Student: The target is a VRR-NUC domain-containing protein from Pseudomonadota: MMTVEKDIEKYLIKRAKEIGALVRKCQWVGHNHCPDRILMLPHMTLWVEVKAPKQKPRAGQQREHERMRQHGQWVTVVASRADVDCLIAKLNDSES

The starting nanobody is: EVQLVESGGGLVQAGGSLRLSCVASGITISGRNMAWYRQPPGNERDWVATIYNKLTQYADSVKGRFTVSRDNAKNTLYLQMNSLEPEDTATYYCWDGNDNIWGQGTLVTVSS

Predicted complex (target, then binder):
Amino acid sequence: MMTVEKDIEKYLIKRAKEIGALVRKCQWVGHNHCPDRILMLPHMTLWVEVKAPKQKPRAGQQREHERMRQHGQWVTVVASRADVDCLIAKLNDSES
Amino acid sequence: EVQLVESGGGLVQAGGSLRLSCVASGITISGRNMAWYRQPPGNERDWVATIYNKLTQYADSVKGRFTVSRDNAKNTLYLQMNSLEPEDTATYYCWDGNDNIWGQGTLVTVSS
């Protein structure tokens, strides 16, 4: 049986691929708290942490995410299929 | 040739507001990964805010006080800075993350 977190992750992968992203699972070697997935688009790379509903990144993850943002990385958290839809819409919506 | 030109910096009292502008030429900023950085006097350049399409991201030190936006018709990136504090004193730089292009910066000084 798929956990709620795994269901959200599978949905993220599906929706990201639909907008042309290359999606990979990520892990640091020698460090903790790597975000779950990287989404690669032609003009942007995004790191995504997947959580079950109402959960947020642990303190160690939050510190790593902020460090990554300080180095120019996009790091976001999704905790529902709705969060995934919102993220995908924002990624696809050029403000012409 | 590509240029990013910042403006809107100046001297402001703590608690005040400023709006910075970054006008781009030679590129179209729509659909680009654009950001603001700042360099406090005698310190390293720190990330402030990033925008890609409708997605935005902020450094913890500025969340709730600063807003990044852009006007694609004017090819201009903005940084609205509210509730300014002396520690916000820095030279603010506009950055095009796709081609790694920097502006020359605009100085913001926040006095107490």
């Amino acid at each position: 049986m798929m956990t709620v977190e795994k269901d959200i992750e599978k949905y993220l992968i599906k929706r990201a691929k639909e907008i042309g992203a290359l999606v990979r699972k990520c892990q640091w070697v020698g460090h903790n708290h790597c975000p779950d997935r990287i989404l690669m688009l032609p003009h942007m790379t995004l790191w995504v942490e997947v959580k079950a509903p109402k959960q947020k990144p642990r303190a160690g993850q939050q510190r790593e995410h902020e460090r990554m943002r300080q180095h120019g990385q996009w790091v976001t958290v999704v905790a529902s299929r709705a969060d995934v839809d919102c993220l995908i819409a924002k990624l696809n919506d050029s403000e012409s | 040739e590509v240029q990013l030109v910042e403006s809107g910096g100046g001297l402001v009292q703590a608690g005040g507001s400023l709006r910075l502008s970054c006008v781009a030429s030679g590129i179209t900023i729509s659909g680009r990964n654009m950001a603001w950085y700042r360099q406090p006097p005698g310190n390293e350049r720190d990330w402030v805010a990033t925008i890609y399409n409708k997605l935005t991201q902020y450094a913890d030190s500025v969340k709730g006080r600063f807003t990044v936006s852009r006007d694609n018709a004017k090819n201009t990136l903005y940084l609205q800075m509210n509730s300014l504090e002396p520690e916000d004193t820095a030279t603010y730089y506009c950055w095009d993350g796709n081609d790694n292009i920097w502006g020359q910066g605009t100085l913001v000084t926040v006095s107490s």

How does it sit?

Tutor: Numbering each chain sequentially, CDR2 makes most of the contacts. The binder's Thr50, Tyr52, Leu55 and Gln57 surround the target's Trp74, to which Asn33 in CDR1 hydrogen-bonds. Binder Asn53 and Lys54 meet the end of the target's last helix and its tail, while framework Trp47 rests against target Arg69 and Gln70. All structures and binding changes here are computed, not measured in a lab.

Student: Is S30P+Q57L going to bind worse?

Tutor: Yes, it is predicted to, and no reliable pose emerges. Binder Ser30 only grazed the target, but Gln57 hydrogen-bonded to target Arg69 and the backbone of Gln73 and Val75. Leucine's side chain cannot do that, a plausible cause, though proline may also distort CDR1.

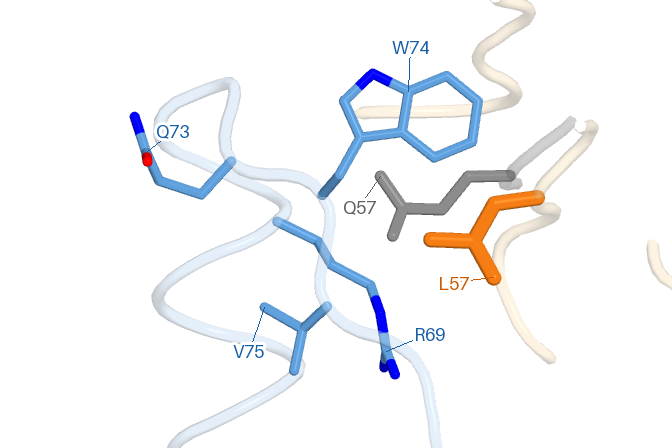
Q57L near target Arg69, Gln73, Trp74 and Val75, with the old side chain gray, the new one orange and target residues blue. Throughout, dashed lines are the polar contacts of just the one model drawn; the text follows the consensus of the predictions, so the two can differ.

Student: Does N33V+I51L+K54V improve or spoil binding?

Tutor: It spoils predicted binding badly, leaving the placement uncertain. The valines cannot reproduce Asn33's hydrogen bond to target Trp74 or Lys54's salt bridge to target Asp93. Binder Ile51 hardly reached the target. The effects can't be separated.

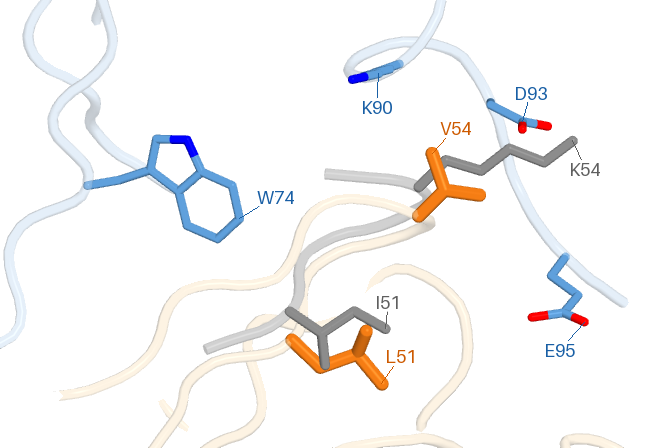
K54V and I51L with target Trp74, Lys90, Asp93 and Glu95.

Student: Is N33E+D99E worse than the start?

Tutor: No, it is predicted to be far better and becomes the working design. The contacts don't explain why: binder Glu33 only brushes target Trp74, position 99 in CDR3 has no steady contact either way, and Gln57 loses its bond to target Arg69.

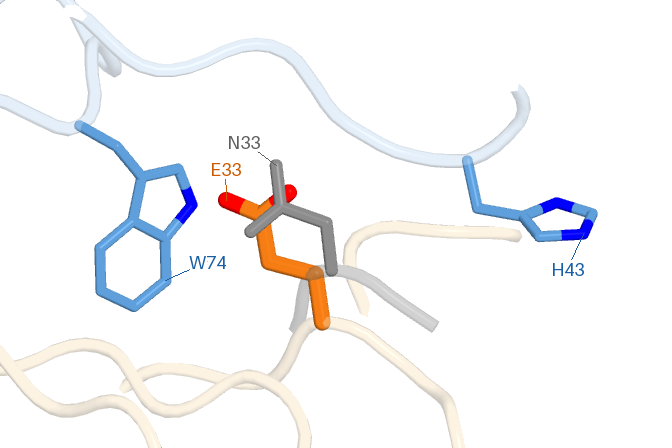
N33E beside target His43 and Trp74.

Student: Is I51T+Q57T an upgrade?

Tutor: No, a large predicted downgrade, without a dependable pose. Threonine is polar, but probably too short to reach the target backbone at Gln73 and Val75 as Gln57 does.

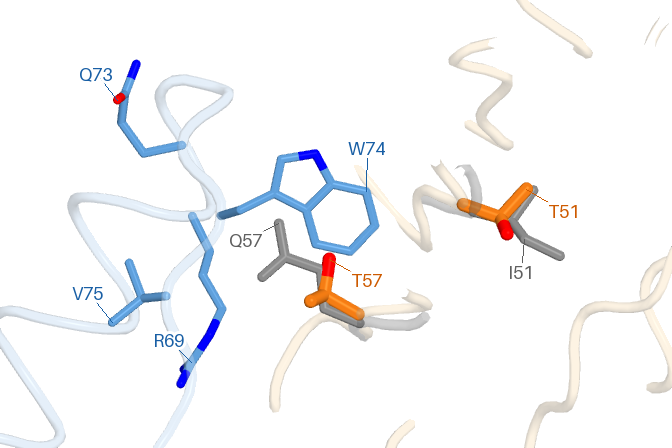
Q57T and I51T laid onto the earlier pose, with target Arg69, Gln73, Trp74 and Val75.

Student: Suppose Y52K+A59V were introduced. What would happen?

Tutor: Binding would likely weaken greatly. Binder Tyr52 packed against target His43, Met44, Trp74 and Leu91. Lysine hydrogen-bonds to the His43 backbone but gives up Leu91, and binder residues 53 and 54 lose their bonds to the target backbone. Position 59 stays peripheral, so I suspect this greasy patch misses the ring.

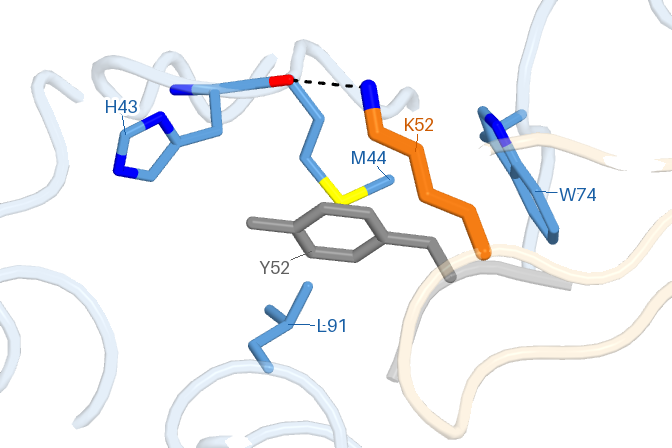
Y52K among target His43, Met44, Trp74 and Leu91.

Student: Where does Y52V+L55I+A59L land against the working design?

Tutor: Far below it in the predictions, with no settled pose. Besides removing the ring, it reshapes binder Leu55, which lay against target Trp74, Leu87 and Lys90. Being hydrophobic may not suffice without the shape to fit.

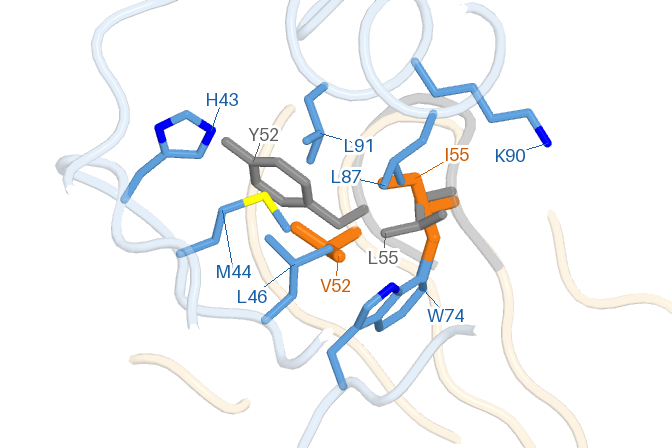
L55I and Y52V with target Met44, Trp74, Leu87, Lys90 and Leu91.

Student: Will K54Q+Q57M bind worse?

Tutor: Yes, much worse, by prediction, and it can't be placed reliably. The binder loses the charge that paired with target Asp93, and methionine has roughly Gln57's length without its hydrogen-bonding amide.

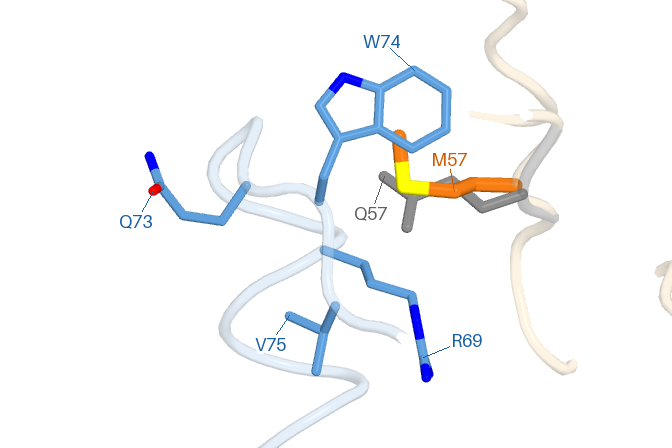
Q57M laid onto the earlier pose, near target Arg69, Gln73, Trp74 and Val75.

Student: Does I51L+N53G help or hurt?

Tutor: It is expected to hurt considerably. Binder Asn53 bonded to the target's Leu91 backbone and packed against Asp93 and Ser94, whereas glycine just skims Ser96. Binder Lys54 also loses its backbone bond to target Lys90, so glycine may loosen the loop. Leu51 remains marginal to the interface.

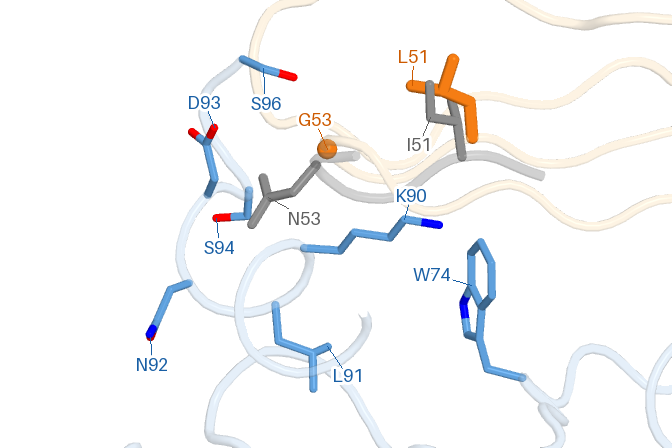
N53G and I51L with target Trp74, Leu91, Asp93, Ser94 and Ser96.

Student: Is Y52V+Y58T worse than the working design?

Tutor: Yes, computed binding is far worse. Binder Val52 still touches target Met44 and Trp74 but misses His43 and Leu91, and binder Leu55 slips off target Leu87. Position 58 only grazes target Glu66 either way, making the smaller residue 52 the likelier cause.

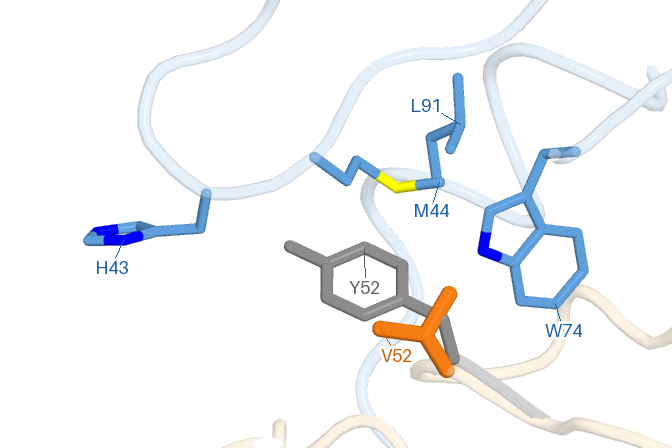
Y52V among target His43, Met44, Trp74 and Leu91.

Student: Would K54E+Q57V be an upgrade?

Tutor: No, a steep modelled downgrade with an unresolved pose. Binder Glu54 would face the like charge of target Asp93, and valine cannot replace Gln57's hydrogen bonds. Either could matter.

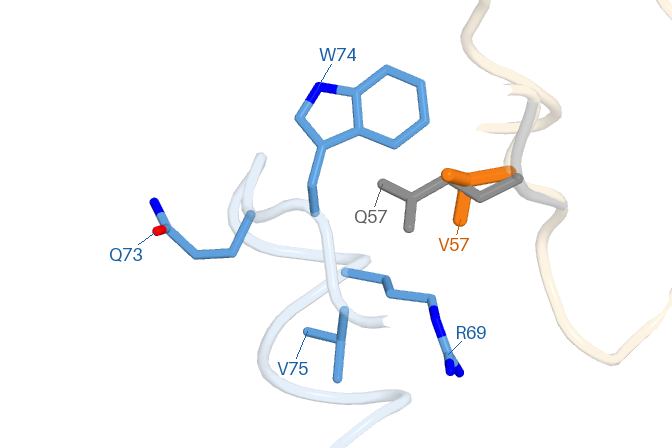
Q57V laid onto the earlier pose, near target Arg69, Gln73, Trp74 and Val75.

Student: What would E33R+Y52R+N53G do?

Tutor: It would probably weaken binding sharply, and no convincing pose appears. The binder puts positive charges near target Trp74, loses its ring there, and drops the side chain that reached target Leu91 and Asp93.

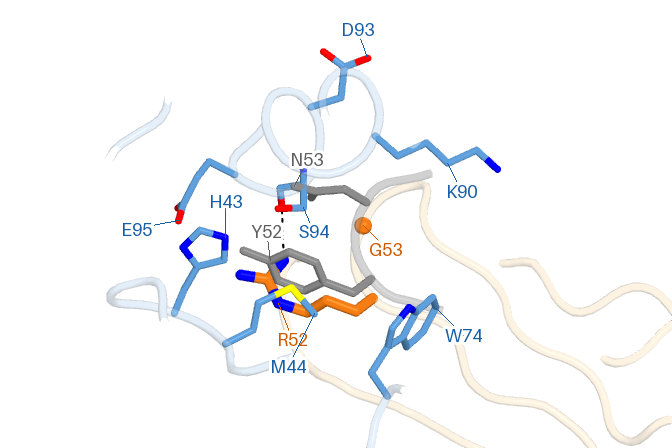
Y52R and N53G with target His43, Met44, Trp74, Asp93 and Ser94.

Student: Where does T50I+A59G land?

Tutor: Below the working design in predicted binding. Binder Ile50 packs on target Trp74 as threonine did, and Glu33 even gains a hydrogen bond there. But binder Asp60 loses its backbone bond to target Glu66, perhaps because the neighboring glycine adds flexibility.

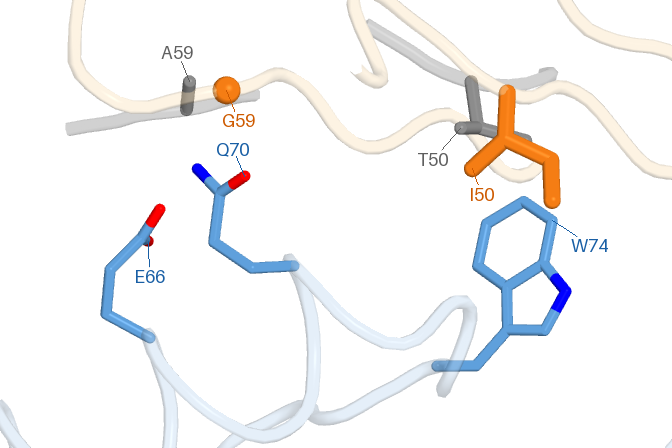
T50I and A59G with target Glu66, Gln70 and Trp74.

Student: Is I51Y+K54R+Q57L going to bind worse?

Tutor: Yes, it is expected to be far worse, with no trustworthy pose. Arginine keeps the charge facing target Asp93, so suspicion falls on bulky Tyr51 or, again, the binder's missing Gln57 amide.

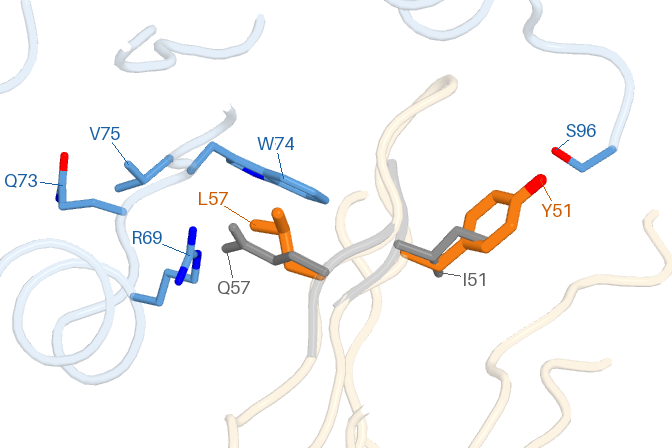
Q57L and I51Y laid onto the earlier pose, with target Arg69, Gln73, Trp74 and Val75.

Student: Does K54R+G97K improve or spoil things?

Tutor: It improves predicted binding and becomes the working design. Binder Arg54 keeps the backbone bond to target Lys90 and the Asp93 salt bridge, and also reaches Glu95. Binder Glu33 now bonds to target Trp74, and framework Arg70 pairs with target Glu95. Arginine plausibly suits this acidic tail, though Lys97 could contribute despite lacking steady contact.

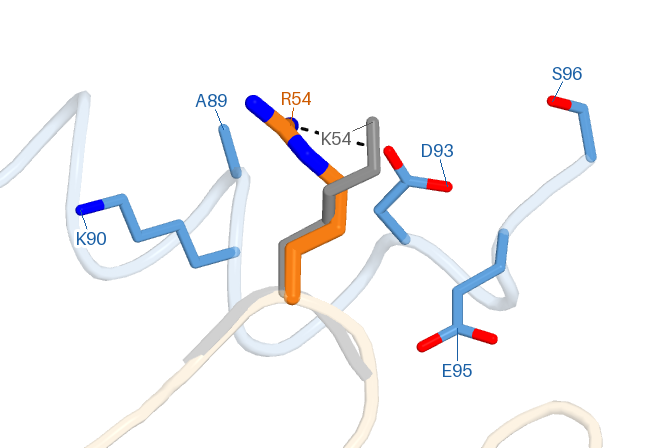
K54R beside target Lys90, Asp93, Glu95 and Ser96.

Student: Is S30Y+T50P+I51K worse than that design?

Tutor: Yes, far worse as modelled. Binder residue 30 shifts its backbone partner from target Ser94 to Asp93. Pro50 still touches target Trp74, but binder Glu33 and Tyr52 lose their hold on that residue. Proline or lysine may disturb the strand leading into the CDR2 loop.

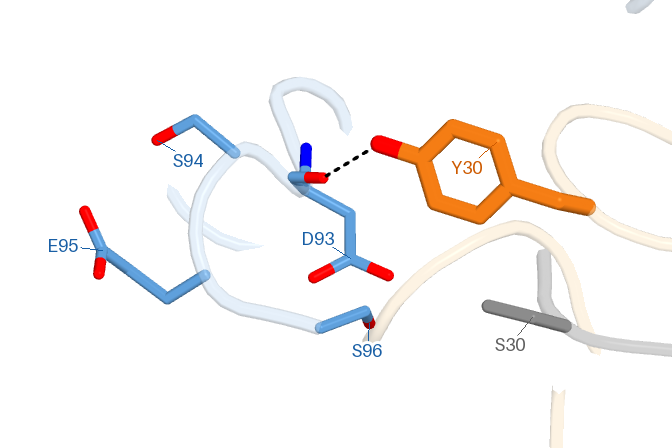
S30Y beside target Asp93, Ser94, Glu95 and Ser96.

Student: Is E33R+Y58R an upgrade?

Tutor: No, a large predicted downgrade. Binder Glu33 packed against target Trp74 and presumably accepted a hydrogen bond from its ring NH. Arginine, a donor, bonds to the target's Gly72 backbone instead. Position 58 stays marginal, which points toward residue 33.

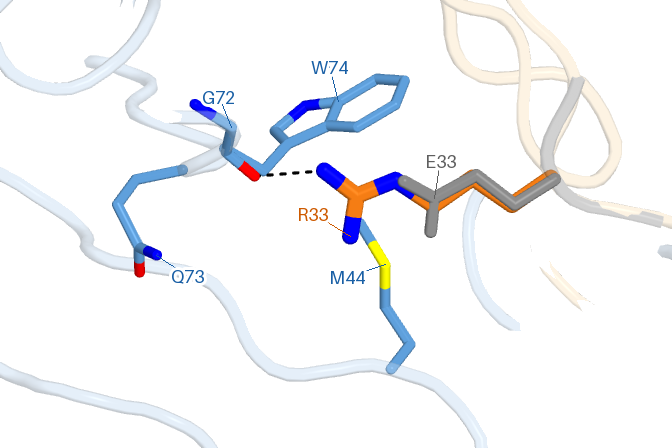
E33R near target Met44, Gly72, Gln73 and Trp74.

Student: Suppose Y52F+Y58S went in?

Tutor: Probably little change in binding, so the working design stays. Binder Phe52 keeps target Met44 and Trp74, trading Leu91 for His43, and Ser58 still only grazes target Glu66. The ring at 52 seems to matter more than its hydroxyl.

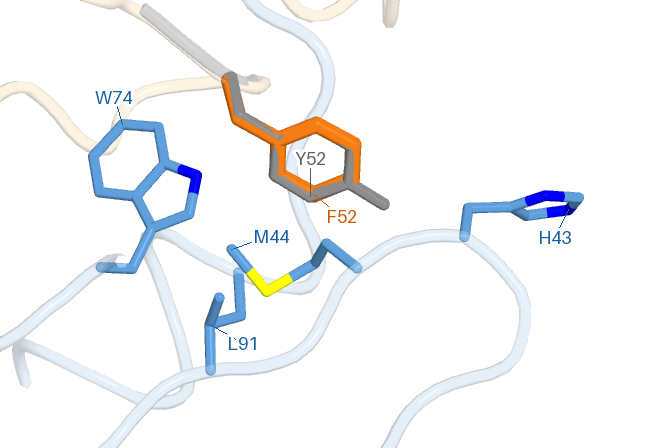
Y52F among target His43, Met44, Trp74 and Leu91.

Student: Where does S30R+N53R+R54L land?

Tutor: Above the working design in predicted binding, so it is carried forward. Binder Arg30 bonds to the target's Glu95 backbone and packs on Ser96, while Arg53 preserves the bond to the Leu91 backbone. Leu54 keeps the backbone bond to target Lys90 and packs on Asp93. The salt bridges from binder positions 54 and 70 disappear, so they appear dispensable here, but no single edit can take the credit.

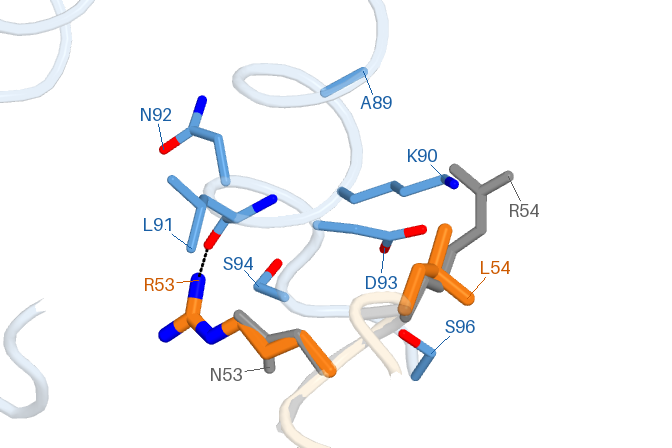
N53R and R54L with target Lys90, Leu91, Asp93, Ser94 and Ser96.

Student: Which design is best overall?

Tutor: That last candidate, with a confidently modelled interface and far better predicted binding than the start. It carries S30R+N33E+N53R+K54L+G97K+D99E: EVQLVESGGGLVQAGGSLRLSCVASGITIRGREMAWYRQPPGNERDWVATIYRLLTQYADSVKGRFTVSRDNAKNTLYLQMNSLEPEDTATYYCWDKNENIWGQGTLVTVSS

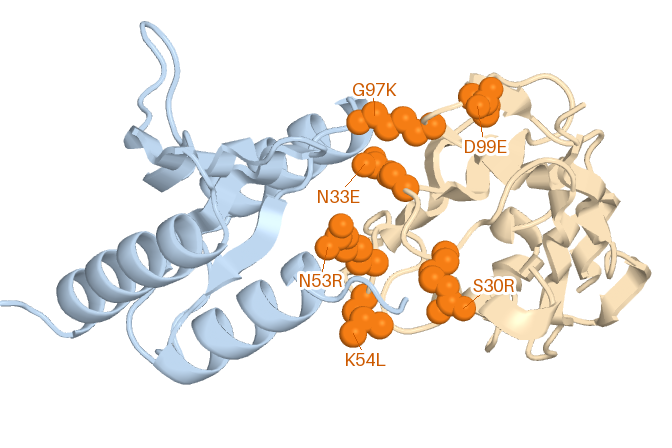
The final complex, target pale blue and binder pale orange, with side chains that differ from the start as orange spheres.

Student: So what does this target want from a binder?

Tutor: Every candidate combined edits, so these are inferences. The predictions favor surrounding target Trp74 with an aromatic ring at binder position 52, leucine at 55, threonine at 50 and glutamate at 33. They favor glutamine at 57, bonding to the target backbone at Gln73 and Val75: every candidate replacing it lost a reliable pose.

Toward the target's tail, they favor a side chain at binder 53 that can bond to the Leu91 backbone, and an intact backbone bond from 54 to Lys90. Position 54 need not be charged, since leucine fits there alongside arginines at 30 and 53.

They disfavor candidates with valine or a positive charge at binder 33 or 52, glycine at 53, proline at 50, or any tested replacement of Ile51, even though it hardly touches the target.